Q: The target is a polymer-forming cytoskeletal protein from Pseudomonas, and the binder is a 94-residue minibinder.
Target sequence: MKKLFAALLALLPLTSHADTTIVTGNSSVTINGKTYHGRNVSVSGNGNVVVDGVRQEGSLVGPITVVVNGDANSISTQSGDVRVQGGAKKVKTMSGDVHVAGNILGDVSTMSGDITAQVIKGGAHSETGDIGKGF
Starting binder sequence: SYYREFDVPNAKDFAEAIVEELEEKGLIKDLDIDDEDGNGAIQVDLKLGDIPFWVDFFFNDDENSLIIMIFAFPANQEEAEEVLEEVIAEVEAQ

Backbone model:
């Protein structure tokens, strides 16, 4: 039974999943409607969520949307979108969009995703993405 | 995206060994460490020629856990993975 179930999961089109978001901090994180509590929360390209090294049950399907319910330390995203309800220290994205309701205290970097915040106090680097509001 | 889990004691030390090898190969542009008693992350900005990418190392020593994630443009993902896998293998052989 478990072998057949695992073979069936391997046939799902993994290329349809948005890759990856990580949040570090002490705020809870809501991912596609489910809330997680921990310091380090990650979502893999296969939709697996890990909290402080502990794999969570289930697998997310479809685009990843992350909400940090407070402040974040560091945000890295490949293509998933992230909304932070407080501030952040560091933000990096390849193509996911990141909206920080408060200030970003350190550096931000994007390749093509958009980053917005009230004030960015560190350096800002963008290849083609927009970094706006308060800078 | 690249995603790999390790069940290892001293996960932070293992991550640091990988970072030290990357540094010795001249591949690191910048790094940032956020560590709270062995539960934290190392974020490393890398460049291989003109291919930029970054790697996050998430460790929790209490859980014997290291997670490694590569963030790269899709066209560069395979090459970034090959470089990192080679370094991991070198560290594991030590």

A: Every structure here is a computer model, and every verdict on binding is inferred from such models, with nothing measured.

Q: Take the starting binder as the working design. What do N to E at position 39, D to E at position 61 and E to Y at position 63 do together?

A: N39, on the binder's third strand, packs against the target's R39 and pairs with it through its backbone, and also hydrogen-bonds to target N40. D61 has no lasting contact, while E63, in a loop, packs on target V54. The candidate is expected to be a much weaker binder. Its modelled placement is too uncertain to read new contacts. A glutamate should suit R39's positive charge, so the contacts don't explain the result.

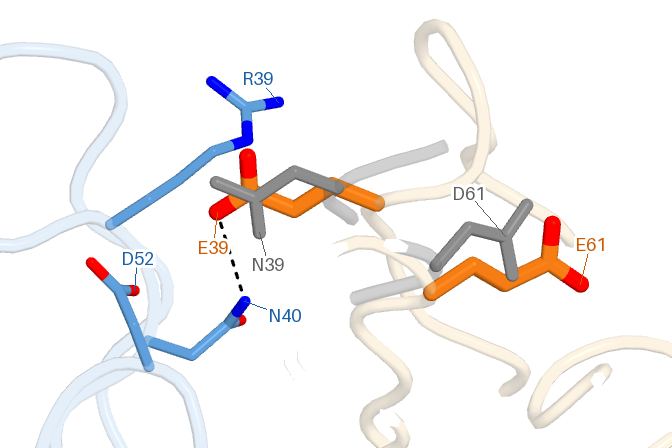
N to E at position 39 and D to E at position 61, with the old side chains gray, the new ones orange and target residues R39, N40 and D52 blue. These views use one predicted model apiece and draw its polar contacts as dashes; the discussion ignores those that don't recur across predictions.

Q: What if N to E at position 39 comes with N to G at position 10 instead?

A: N10 sits in a loop away from the target, so only position 39 gives up known contacts, those with target R39 and N40. Predicted affinity is far lower than for the working design. Again the model settles on no reliable placement. Since N10 touches nothing, suspicion leans towards E39, but the pair was not separated.

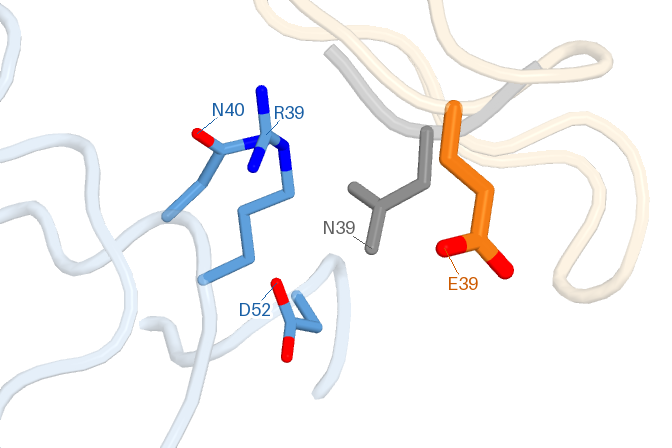
N to E at position 39, laid onto the earlier design's pose, with target residues R39, N40 and D52.

Q: And N to E at position 39 with F to L at position 71?

A: F71, on the binder's fifth strand, lies against the target's S76, T77 and Q78; N39 has the R39 and N40 contacts already described. This candidate is a much poorer predicted binder. No dependable contacts emerge for either new residue. Leucine is still hydrophobic, though smaller than phenylalanine, and nothing here shows which mutation does the harm.

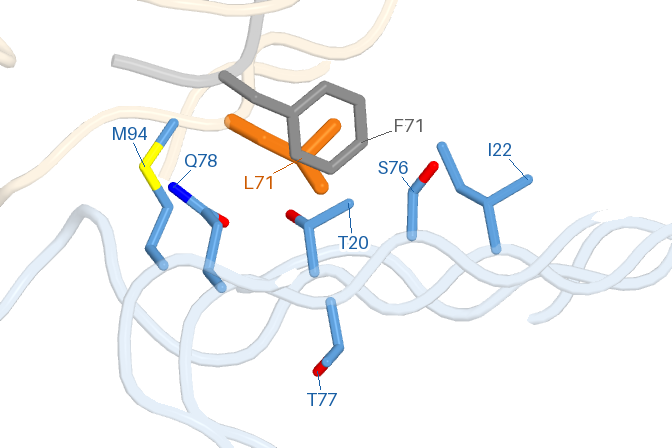
F to L at position 71, with target residues T20, I22, S76, T77, Q78 and M94.

Q: Next come Q to V at position 43, F to K at position 58 and A to K at position 72.

A: Q43, on strand three, hydrogen-bonds to the target's S76 and K90 and packs on K92. F58, on strand four, packs on S42, and A72, in a loop, uses its backbone to hydrogen-bond to Q78. Together the mutations are predicted to diminish binding severely. The new contacts can't be read with confidence. One likely factor is that valine's side chain cannot replace glutamine's hydrogen bonds.

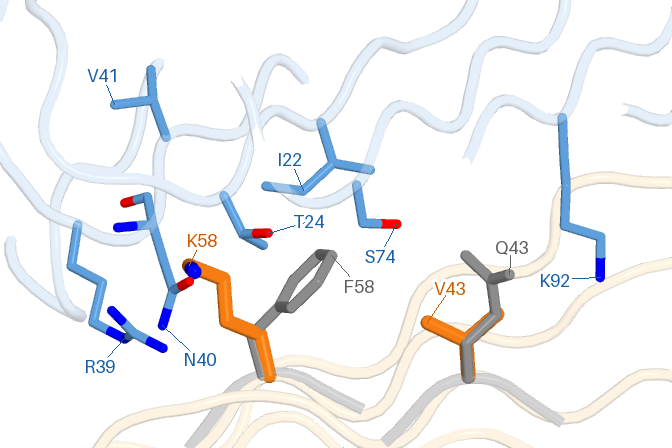
Q to V at position 43 and F to K at position 58, laid onto the earlier design's pose, with target residues I22, T24, R39, N40, V41, S74 and K92.

Q: How about N to F at position 39, Q to V at position 43 and F to Y at position 58?

A: The old residues are the same N39, Q43 and F58, meeting target R39 and N40, then S76, K90 and K92, then S42. The candidate is a poorer predicted binder. F39 packs on R39, N40 and D52, V43 keeps only the packing on K92, and Y58 shifts to T21 and N40. Binder E36 also stops packing on R39. The lost hydrogen bonds at position 43 probably contribute.

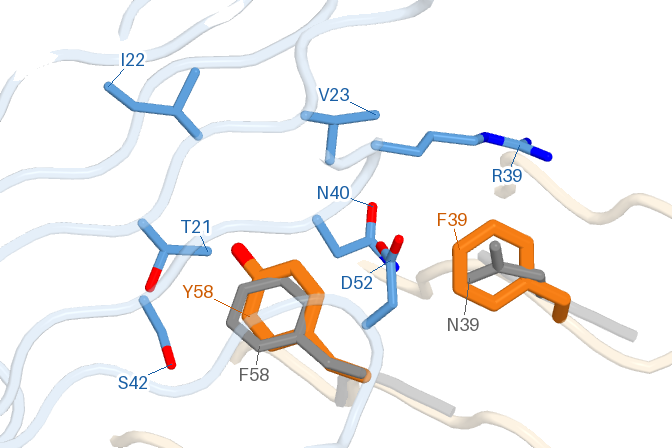
F to Y at position 58 and N to F at position 39, with target residues T21, I22, V23, R39, N40, S42 and D52.

Q: Consider F to M at position 59, I to L at position 70 and F to R at position 71.

A: F59 only grazes target N40 and I70 only grazes Q78, so F71, resting on S76, T77 and Q78, has the most to lose. The trio is expected to reduce affinity. The new placement is unclear. A plausible reason is that arginine trades a hydrophobic aromatic surface for a charged chain.

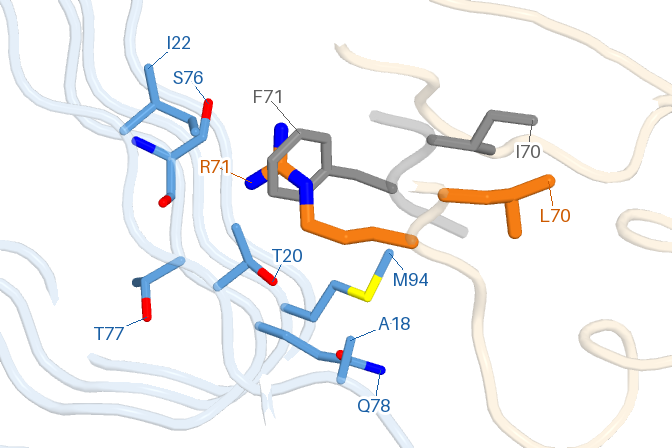
F to R at position 71 and I to L at position 70, with target residues A18, T20, I22, S76, T77, Q78 and M94.

Q: What about S to R at position 1, D to S at position 56 and F to N at position 71?

A: S1, in the loop at the binder's start, hydrogen-bonds to and packs on target D19. D56, on strand four, hydrogen-bonds to S76, and F71 covers S76, T77 and Q78. The candidate is expected to be a far weaker binder. No new contact can be trusted. Asparagine is small and polar, so the loss of hydrophobic bulk at position 71 may matter.

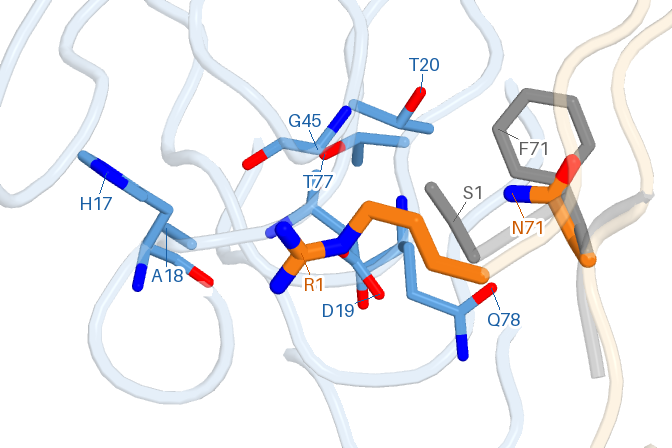
F to N at position 71 and S to R at position 1, laid onto the earlier design's pose, with target residues H17, A18, D19, T20, G45, T77 and Q78.

Q: Does pairing N to E at position 39 with E to Y at position 63 change anything?

A: N39 brings its contacts with target R39 and N40, and E63 its packing on V54. Predicted affinity is much lower. The model gives no firm placement for E39 or Y63. The opposite charges of E39 and R39 would suggest a gain, so the reason stays open.

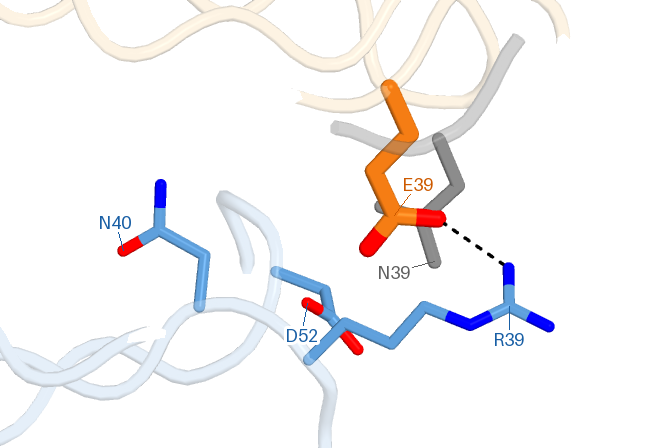
N to E at position 39, with target residues R39, N40 and D52.

Q: Then Y to N at position 3 with F to S at position 71?

A: Y3, on the first strand, packs on target S44, while F71 packs on S76, T77 and Q78. This is a poorer predicted binder than the working design. The new contacts are not reliably modelled. Both mutations swap a large aromatic ring for a small polar side chain, which likely leaves less surface buried.

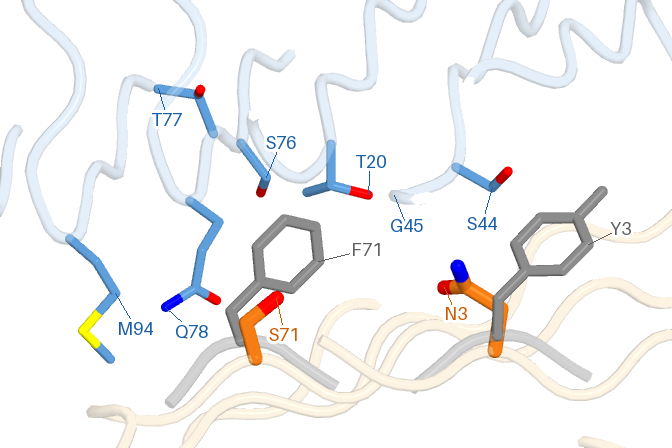
F to S at position 71 and Y to N at position 3, laid onto the earlier design's pose, with target residues T20, S44, G45, S76, T77, Q78 and M94.

Q: And E to Y at position 63 with A to S at position 93?

A: E63 packs on target V54; A93, on the second helix, has no steady contact. Predicted affinity is essentially unchanged, so the working design stays as it is. Y63 still packs on V54, S93 still touches nothing, and S1 gains packing on Q78. Keeping the V54 contact probably explains the level result.

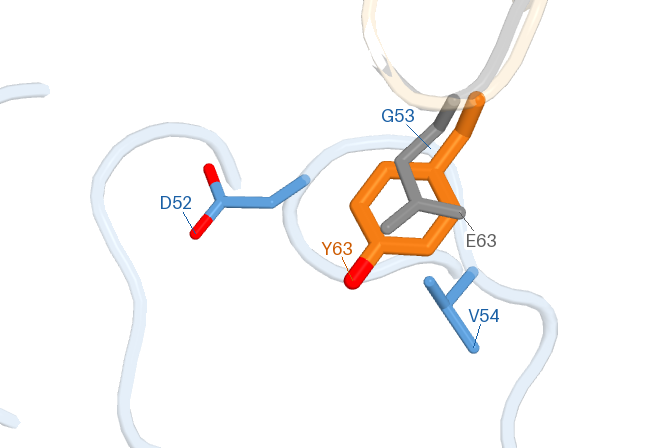
E to Y at position 63, with target residues D52, G53 and V54.

Q: Try I to T at position 67, F to Y at position 71 and A to E at position 72.

A: I67, on strand five, packs on target V50. F71 lies on S76, T77 and Q78, and A72's backbone bonds to Q78. The candidate is predicted to bind far more weakly. Its contacts can't be resolved. Threonine is more polar than isoleucine and so a poorer match for V50, which may be part of the cause.

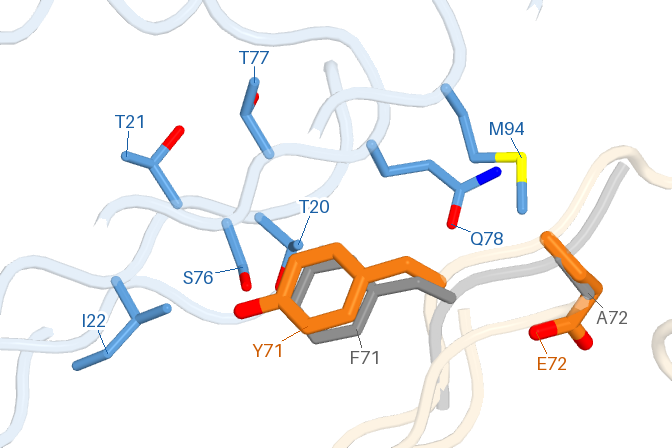
F to Y at position 71 and A to E at position 72, laid onto the earlier design's pose, with target residues T20, T21, I22, S76, T77, Q78 and M94.

Q: What follows from P to T at position 52, F to P at position 71 and F to E at position 73?

A: P52, in a loop, packs on target M111, and F73, in another, packs on M94 and M111. F71 has its usual place on S76, T77 and Q78. The set is expected to cut affinity heavily. No clear new contacts appear. A charged glutamate is a poor partner for two methionines, which may contribute.

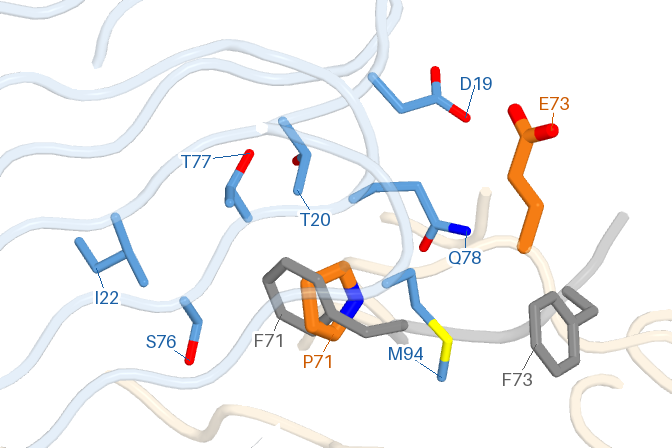
F to P at position 71 and F to E at position 73, laid onto the earlier design's pose, with target residues D19, T20, I22, S76, T77, Q78 and M94.

Q: Now D to H at position 56, F to L at position 71 and Q to A at position 77.

A: D56 hydrogen-bonds to target S76, F71 packs on S76, T77 and Q78, and Q77, on the second helix, just brushes Q78. The candidate is expected to be a far stronger binder and becomes the working design. H56 packs on I22, and L71 keeps its old neighbors while adding T20 and M94. A77 touches nothing. S1 now packs on G45 and Y3 on N48 and V50, though D34, N39 and G40 each lose a hydrogen bond. Wider hydrophobic contact probably helps, but the three mutations can't be ranked.

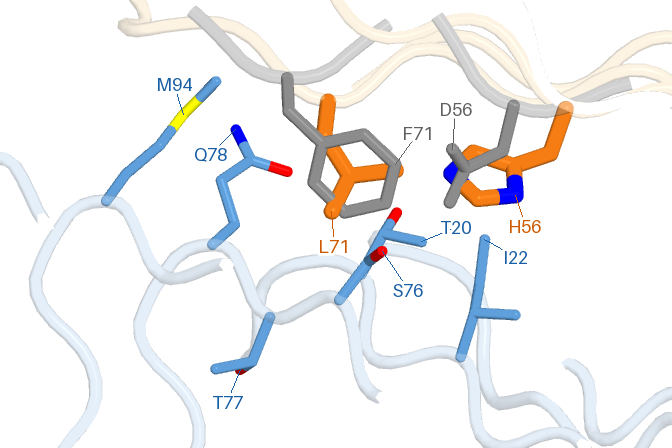
F to L at position 71 and D to H at position 56, with target residues T20, I22, S76, T77, Q78 and M94.

Q: On that design, what do S to Q at position 1, D to Q at position 45 and A to S at position 72 do?

A: S1 now packs on target G45 and its side chain hydrogen-bonds to that residue's backbone. The binder's D45, on strand three, forms a salt bridge with K92, and A72 keeps its backbone bond to Q78. Predicted affinity is far lower. The new placement is unsettled. Glutamine is uncharged and cannot form the salt bridge with K92, a likely part of the loss.

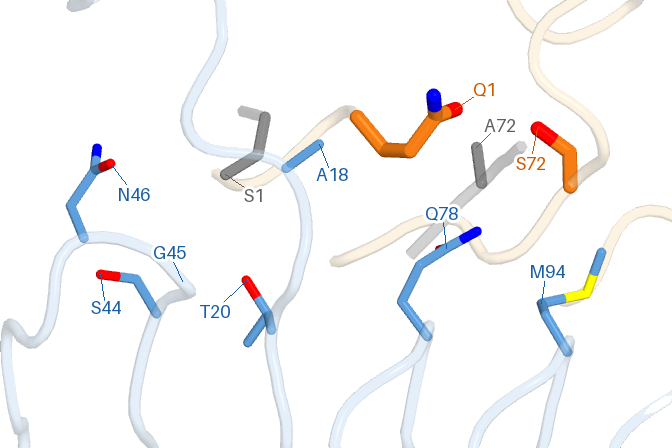
S to Q at position 1 and A to S at position 72, with target residues A18, T20, S44, G45, N46, Q78 and M94.

Q: And N to Q at position 39, I to R at position 70 and L back to F at position 71?

A: N39 now has only its backbone bond to target R39, I70 grazes T20 and Q78, and L71 packs on T20, S76, T77, Q78 and M94. This is a much poorer predicted binder. Q39 keeps the backbone bond and R70 has no steady contact. F71 gains I22 but loses M94, which P52 also stops touching. Less cover over M94 may be one reason.

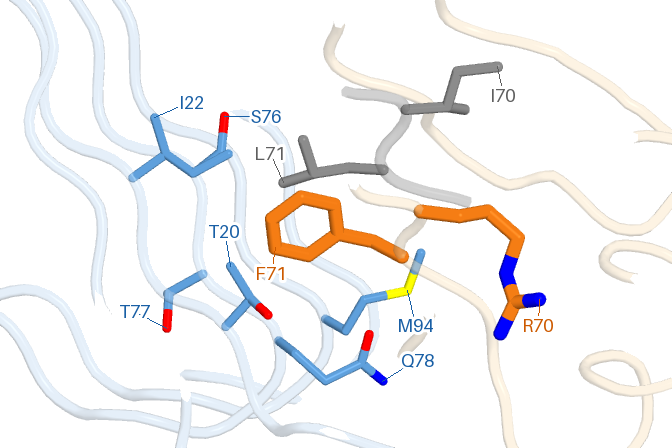
L to F at position 71 and I to R at position 70, with target residues T20, I22, S76, T77, Q78 and M94.

Q: Put N to E at position 39 and E to Y at position 63 onto the current working design.

A: N39 offers the backbone bond to target R39, and E63 packs on V54. Here the pair is predicted to boost binding, and both mutations are carried forward. E39 forms a salt bridge with R39, though it also packs near D52, whose like charge is unfavorable. Y63 stays on V54, S1 regains its bond to D19, and N60 packs on G53 and V54, while Y3 loses V50. The attraction to R39 likely helps. The same pair did badly on the starting design, so its effect depends on the surrounding binder.

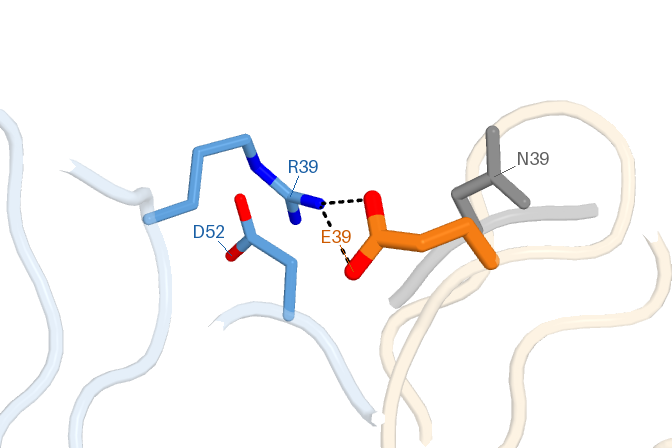
N to E at position 39, with target residues R39 and D52.

Q: What about N to G at position 10 with D to E at position 61?

A: Both are loop residues without steady target contacts. The candidate is predicted to bind about as well as the working design, which is kept. G10 and E61 touch nothing either. W54 gains packing on target S76, while S1 loses its bond to D19 and P52 its packing on M94. Mutations away from the interface would be expected to matter little.

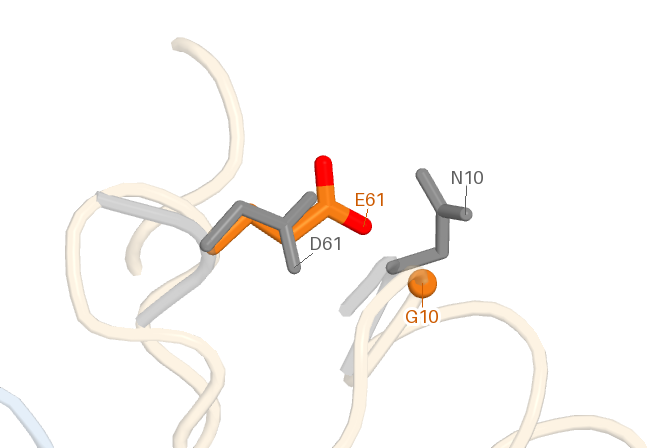
N to G at position 10 and D to E at position 61, with no target residue close enough to be drawn.

Q: And E to D at position 36, W to F at position 54 and F to M at position 58?

A: E36, on strand two, packs on target R39 and forms a salt bridge with it. W54, on strand four, packs on K92, T93 and M94, and F58 on I22 and N40. Together the mutations are expected to reduce affinity greatly. D36 hardly reaches R39, F54 loses T93, and M58 moves to V50. Y3, Q43 and M69 gain contacts, but S1, P52 and N60 lose some. Aspartate's shorter side chain probably costs the salt bridge.

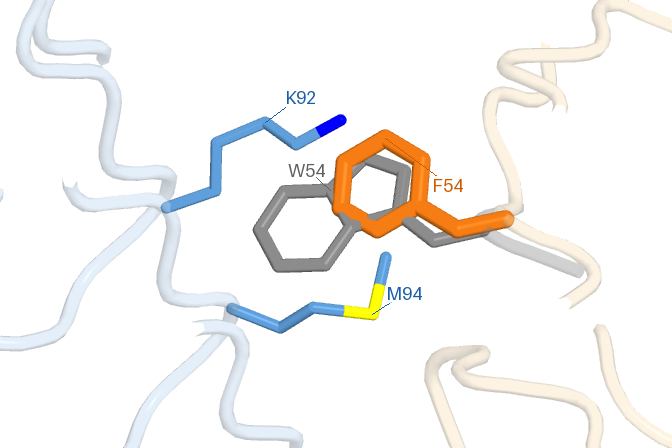
W to F at position 54, with the old binder laid onto the new pose and target residues K92 and M94.

Q: Which design stands as the overall best?

A: It is the one carrying E39, H56, Y63, L71 and A77, expected to be a far stronger binder than the start.
Best binder sequence: SYYREFDVPNAKDFAEAIVEELEEKGLIKDLDIDDEDGEGAIQVDLKLGDIPFWVHFFFNDDYNSLIIMILAFPANAEEAEEVLEEVIAEVEAQ

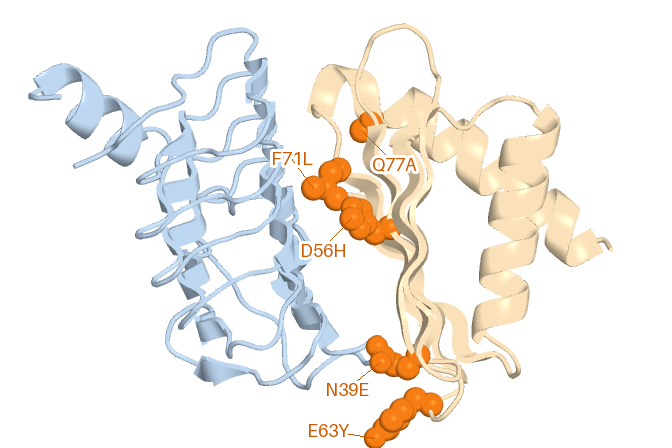
The whole final complex, target pale blue and binder pale orange, with the side chains that differ from the start as orange spheres.

Q: So what does this target want from a binder?

A: The predictions favor acids facing its basic residues: D34 and E36 at R39, E5 at R55, and D45 at K92. E39 can join them at R39, but only the background with H56, L71 and A77 is predicted to accept it. Around T20, S76, T77, Q78 and M94, leucine at position 71 looks best, though it succeeded alongside other mutations and failed beside E39 on the starting design. W54, P52 and F73 add hydrophobic cover near M94, and H56 and F58 near I22. Y3 and I67 supply bulk around S44, N48 and V50. Position 63 seems to tolerate glutamate or tyrosine over V54.

The predictions argue against polar or charged replacements at position 71, shortening E36, neutralizing D45, and giving up Q43's hydrogen-bonding side chain. Those warnings come from combined mutations, so each is a lead rather than a rule.